# Side-chain swaps in a nanobody against a bacteriocin immunity protein

The target is a bacteriocin immunity protein from Eubacteriales.

Target sequence: MGNSEKLSRKEKRELVENNLLARVYDLILNEQTSEEERSNLVEFKNAVESGKDFQLETMKLAENLRQLALRKFKHKEKLSDEVSKFYMDISTTGLFEKNLAIGLCATKFWLQ

Starting nanobody, numbered sequentially rather than by an antibody scheme: EVQLVESGGGLVQPGGSLTLSCAASGFVFKYHPMAWYRQAPGKKRELVAGILPKGKPLYMDSVKGRFTISRDNAKNSVYLQMNSLRAEDTAVYYCARIIIYGLNTGEEYYSWGQGTLVTVSS

Predicted starting complex, target first:
Amino acid sequence: MGNSEKLSRKEKRELVENNLLARVYDLILNEQTSEEERSNLVEFKNAVESGKDFQLETMKLAENLRQLALRKFKHKEKLSDEVSKFYMDISTTGLFEKNLAIGLCATKFWLQ
Amino acid sequence: EVQLVESGGGLVQPGGSLTLSCAASGFVFKYHPMAWYRQAPGKKRELVAGILPKGKPLYMDSVKGRFTISRDNAKNSVYLQMNSLRAEDTAVYYCARIIIYGLNTGEEYYSWGQGTLVTVSS
């Protein structure tokens, strides 16, 4: 009876990818996002919307944010709160096949 | 600021029809799954129907065949066509935006509108 049994692997991937883009857009629009953070997020958004590989671009964004966090830490600063949460989420490895399945399973609305 | 504004509720007789609308602003609508929930007096808020960014719908069994959810990404709007209304459909209907956080946990966060009242009474 759950919709997860009716969604193709492609549809499940698109759901997770659209969700990540939605979060990126919210972060770009967030006033608390620094200009350096925003620049990295916009670069990611543009790359994936132009058709570049979503998994690869997510890994590049995670690395760019990690480097930015290290630079900010050297100056006793940190990433903005919401970007930090996003970074922690996307930096957890074992990524797309496992996380797609876990994310979709936990989304009871779409997986019923 | 995220805003969801529902409209179209009213009083209707059993067997009647209504169309609910939800106008969205403050976010990039086209990437968000959207849903209609309802809450009858004294009951928990429950899912009615949902719709993926590209338009694939999902319906709860209680409304399948009677309700149609749709979206217009150019107008940032979600609609719920309700046909063959029954007394048990009486509720406040809420438009919702859904965000999934935690790629490993899939936690869901919701933004809600204020609701629109639908009363089905003979």

Every structure and every effect on binding described here comes from computation, not experiment.

## 1. p.Thr105Met

Introducing p.Thr105Met into the binder greatly decreases its predicted affinity. Thr105, in CDR3, only grazes target Ile102, and the mutant cannot be modelled with confidence. The longer methionine may not fit here, but so light a contact does not explain so large a loss.

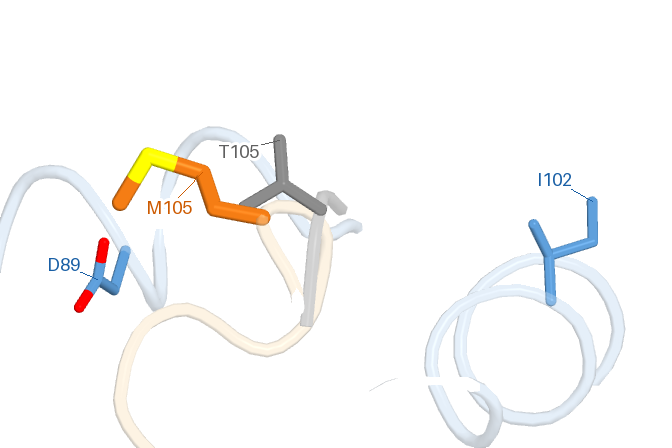
The p.Thr105Met site, with the old side chain in gray, the new one in orange, and target Asp89 and Ile102 in blue. In every panel, a dashed line is a polar contact in that particular model; the text counts only contacts that most of the models share.

## 2. p.Lys56Leu

In silico, the p.Lys56Leu mutant's affinity is on par with that of the parent sequence, the best design so far. In CDR2, Lys56 lies against target Leu7 and forms a salt bridge with Glu11. Leucine merely brushes target Asn3, Leu7 and Trp110, and the contacts do not show why this is tolerated. Lysine stays.

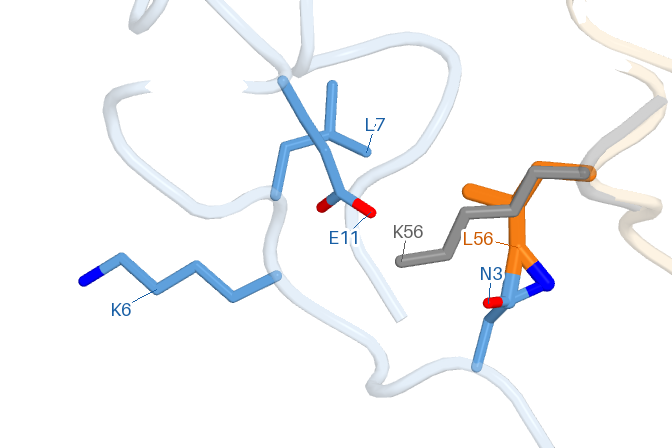
The p.Lys56Leu swap beside target Asn3, Lys6, Leu7 and Glu11.

## 3. p.Ile100Tyr

The CDR3 swap p.Ile100Tyr is predicted to weaken binding. Binder Ile100 hydrogen-bonds through its backbone to target Asn19, whereas the tyrosine mutant has no reliable placement. Tyrosine offers the same backbone groups, so its bulky ring is the likelier problem.

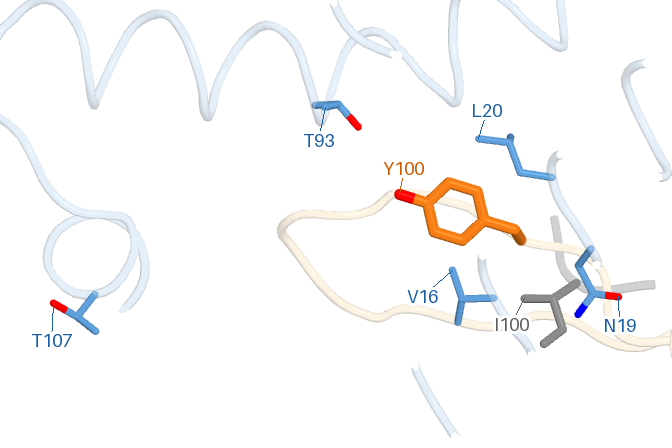
The p.Ile100Tyr swap with target Val16, Asn19, Leu20, Thr93 and Thr107.

## 4. p.Leu103His

If p.Leu103His is made, binding is expected to be poorer. Leu103 of CDR3 rests against target Leu20, Asp89 and Asn99, and its backbone hydrogen-bonds to Asp89. The mutant's geometry is uncertain, but a flat, polar imidazole is plausibly a poor substitute for this aliphatic packing.

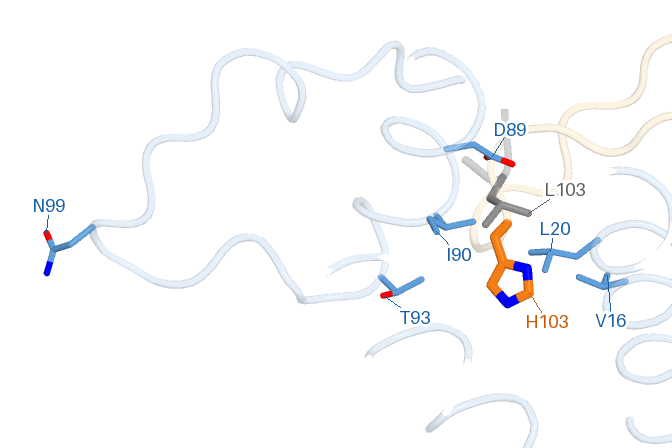
The p.Leu103His swap amid target residues including Leu20, Asp89, Thr93 and Asn99.

## 5. p.Leu58Asn

With p.Leu58Asn in place, the target is predicted to be engaged far better than by the parent sequence. Leu58 of CDR2 lies against target Phe109 and Trp110. Asparagine keeps the Trp110 contact, meets target Ser4 and hydrogen-bonds to the backbone of Phe109, while binder Lys56 gains packing with Trp110. The amide probably helps by satisfying a main-chain polar group, which leucine cannot do. This mutant becomes the parent sequence.

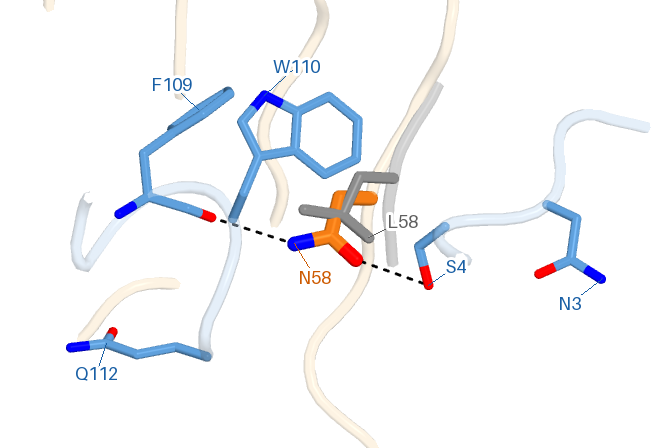
The p.Leu58Asn swap with target Asn3, Ser4, Phe109, Trp110 and Gln112.

## 6. p.Tyr31Thr

Introducing p.Tyr31Thr sharply decreases the computed affinity. In CDR1, Tyr31 spreads across target Asn18, Leu21, Ala22 and Tyr25 and hydrogen-bonds to Glu49. No dependable structure emerges for the mutant, but threonine seems too short to cover this helical surface or reach the glutamate.

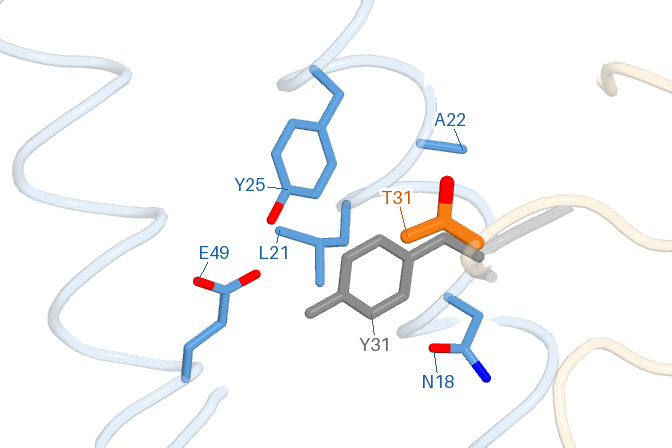
The p.Tyr31Thr swap facing target Asn18, Leu21, Ala22, Tyr25 and Glu49.

## 7. p.Lys56Leu in the Asn58 background

In silico, the p.Lys56Leu mutant's affinity declines relative to the parent sequence. Besides its salt bridge to target Glu11 and contact with Leu7, binder Lys56 now lies against Trp110 and hydrogen-bonds to the backbone of target Lys6. Leucine retains only glancing contacts. Elsewhere, binder Leu103 meets target Leu100 but loses its backbone bond to Asp89. A swap that is neutral in mutant 2 thus carries a cost here, perhaps because the lysine has more to lose.

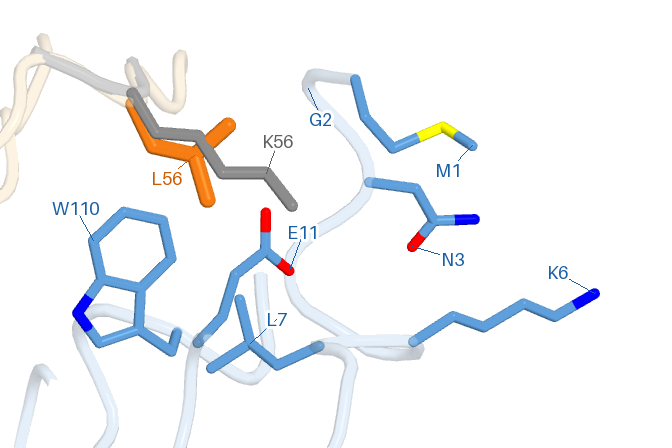
The p.Lys56Leu swap near target residues including Lys6, Leu7, Glu11 and Trp110.

## 8. p.Gly102Glu

The CDR3 swap p.Gly102Glu markedly weakens modelled binding. The backbone of binder Gly102 hydrogen-bonds to target Asp89. Glutamate puts a second negative charge beside that aspartate, and binder Leu103 loses its own backbone bond to it. Repulsion probably disturbs a close approach that glycine permits.

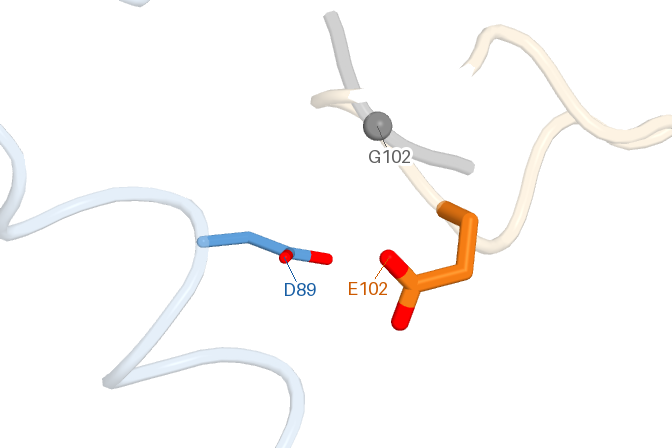
The p.Gly102Glu swap next to target Asp89.

## 9. p.Glu108Leu

If p.Glu108Leu is made, binding is expected to be better. Glu108 of CDR3 hydrogen-bonds to the backbone of target Lys108. Leucine instead settles against target Phe109, and binder Ile100 gains contact with target Leu15. Nonpolar packing beside the aromatic ring appears to be worth more than the bond given up. The swap joins the parent sequence.

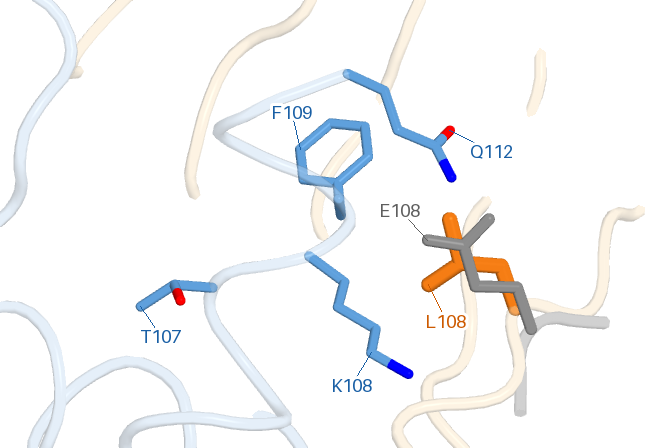
The p.Glu108Leu swap with target Thr107, Lys108, Phe109 and Gln112.

## 10. p.Ile99Thr

With p.Ile99Thr in place, the modelled binder engages the target better than the parent sequence does. Both residues at this CDR3 position lie against target Arg23, so the contacts leave the gain unexplained. A smaller, more polar side chain may simply suit the charged surroundings. Thr99 is carried forward.

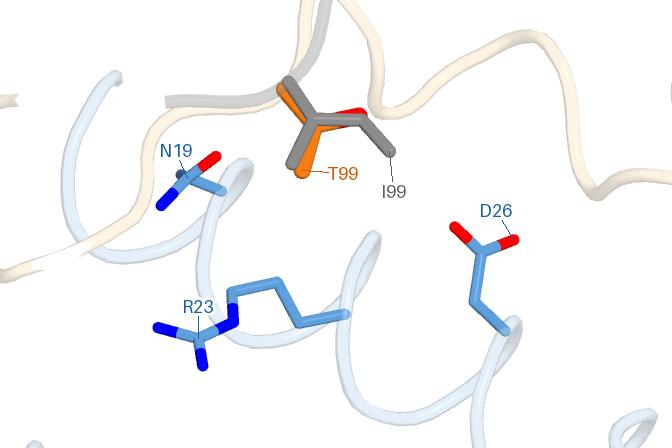
The p.Ile99Thr swap beside target Asn19, Arg23 and Asp26.

## 11. p.Asn104Leu

Introducing p.Asn104Leu leaves predicted affinity essentially unchanged. Asn104 of CDR3 skims target Thr92 and Ala101, and leucine touches target Leu95 and Leu104 just as lightly. Added hydrophobicity seems to earn little without close packing, and the swap is not kept.

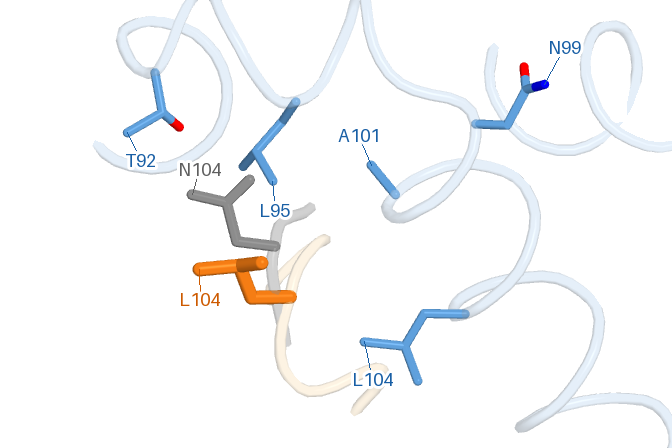
The p.Asn104Leu swap with target Thr92, Leu95, Asn99, Ala101 and Leu104.

## 12. p.His32Val

The p.His32Val mutant's computed affinity falls below that of the parent sequence. His32 of CDR1 sits against target Ala22, which valine scarcely reaches. Because alanine projects so little from its helix, the binder probably has to supply the length.

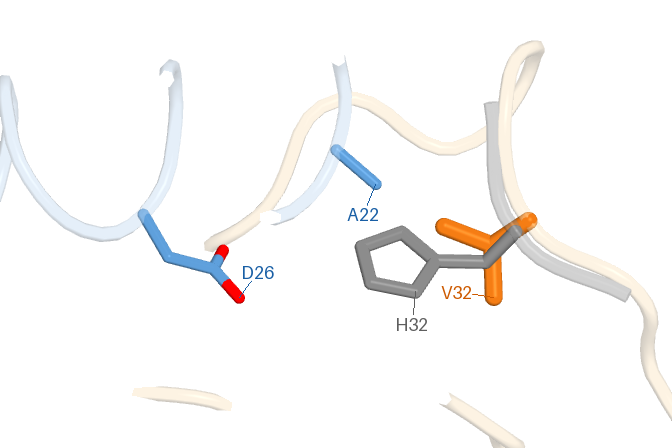
The p.His32Val swap opposite target Ala22 and Asp26.

## 13. p.Gly26Tyr

The CDR1 swap p.Gly26Tyr is predicted to leave binding much as it is. Glycine and tyrosine both make only marginal contact with target Leu29, suggesting that the ring finds nothing to rest on. The parent sequence keeps Gly26.

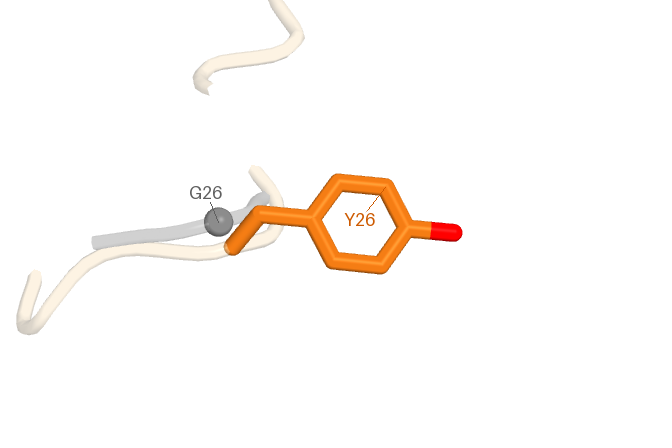
The p.Gly26Tyr swap, with no target residue close enough to be drawn.

## 14. p.Leu52Ile

If p.Leu52Ile is made, binding is expected to be comparable. Leu52 of CDR2 contacts target Leu7 and Trp110, while isoleucine keeps Trp110 and exchanges Leu7 for Leu15. The two isomers apparently serve this nonpolar patch about equally, and Leu52 remains.

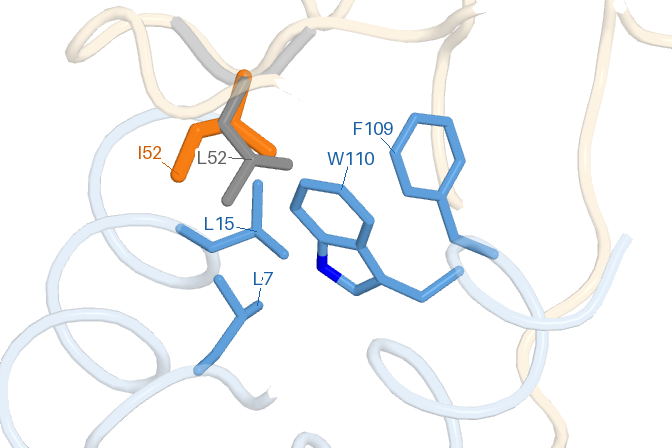
The p.Leu52Ile swap among target Leu7, Leu15, Phe109 and Trp110.

## 15. p.Tyr31Asn

With p.Tyr31Asn in place, predicted engagement of the target is worse than with the parent sequence. Asparagine preserves this CDR1 position's packing with target Asn18, Leu21 and Ala22 and adds a hydrogen bond to Asn18. It loses the contact with target Tyr25 and the hydrogen bond to Glu49, which instead forms a salt bridge with binder Lys30. Together with the threonine mutant, this suggests that small polar residues cannot replace tyrosine's reach and aromatic surface.

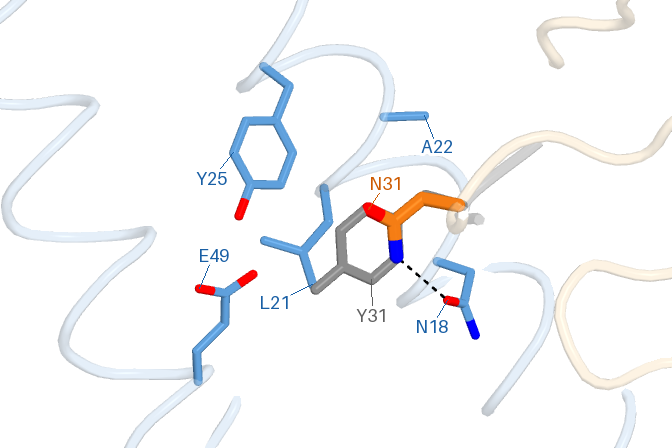
The p.Tyr31Asn swap facing target Asn18, Leu21, Ala22, Tyr25 and Glu49.

## 16. p.Gly26Ala

Introducing p.Gly26Ala leaves computed affinity about the same, and the swap is not retained. Alanine, like glycine, only grazes target Leu29. With both a small and a large replacement neutral, this CDR1 position appears to be peripheral.

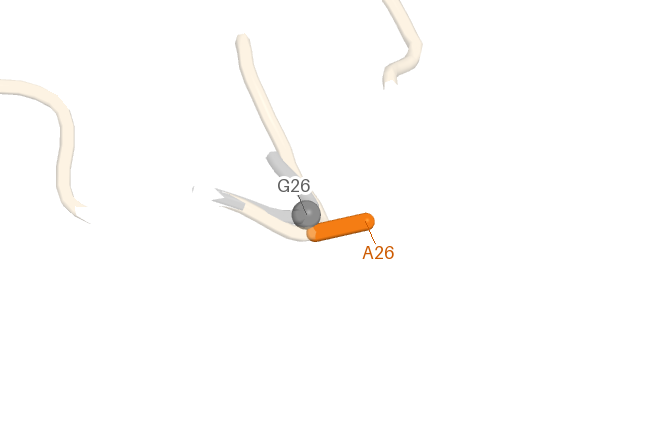
The p.Gly26Ala swap, with no target residue near enough to show.

## The resulting design

The best design in the series carries p.Leu58Asn/p.Ile99Thr/p.Glu108Leu and is predicted to bind far better than the starting nanobody.

Final sequence: EVQLVESGGGLVQPGGSLTLSCAASGFVFKYHPMAWYRQAPGKKRELVAGILPKGKPNYMDSVKGRFTISRDNAKNSVYLQMNSLRAEDTAVYYCARITIYGLNTGELYYSWGQGTLVTVSS

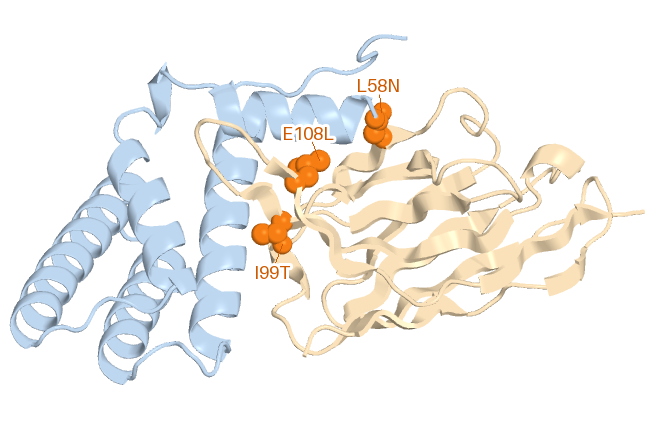
The whole final complex, with the target in pale blue, the binder in pale orange and the side chains that differ from the start as orange spheres.

## What this target wants from a binder

Along the target helix spanning Asn18 to Asp26, the predictions favor tyrosine at binder position 31, which covers the helical face and reaches target Glu49. They prefer histidine to valine at binder position 32 and threonine to isoleucine at 99, while binder Arg97 pairs with target Asp26.

Around target Phe109 and Trp110, they favor aliphatic side chains at binder positions 52 and 108, together with an asparagine at 58 that can bond to the target backbone. Binder Lys54 and Lys56 complement target Glu14 and Glu11, with Lys56 preferred over leucine once Asn58 is present.

In the middle of CDR3, they favor Ile100 and Leu103 for packing, with the backbones of Ile100 and Gly102 bonding to target Asn19 and Asp89, respectively.

On the binder, the predictions argue most strongly against an acid at 102, methionine at 105 and threonine at 31. Asparagine at 31, tyrosine at 100 and histidine at 103 are also disfavored. The swaps tried at the lightly touching positions 26 and 104 make little predicted difference.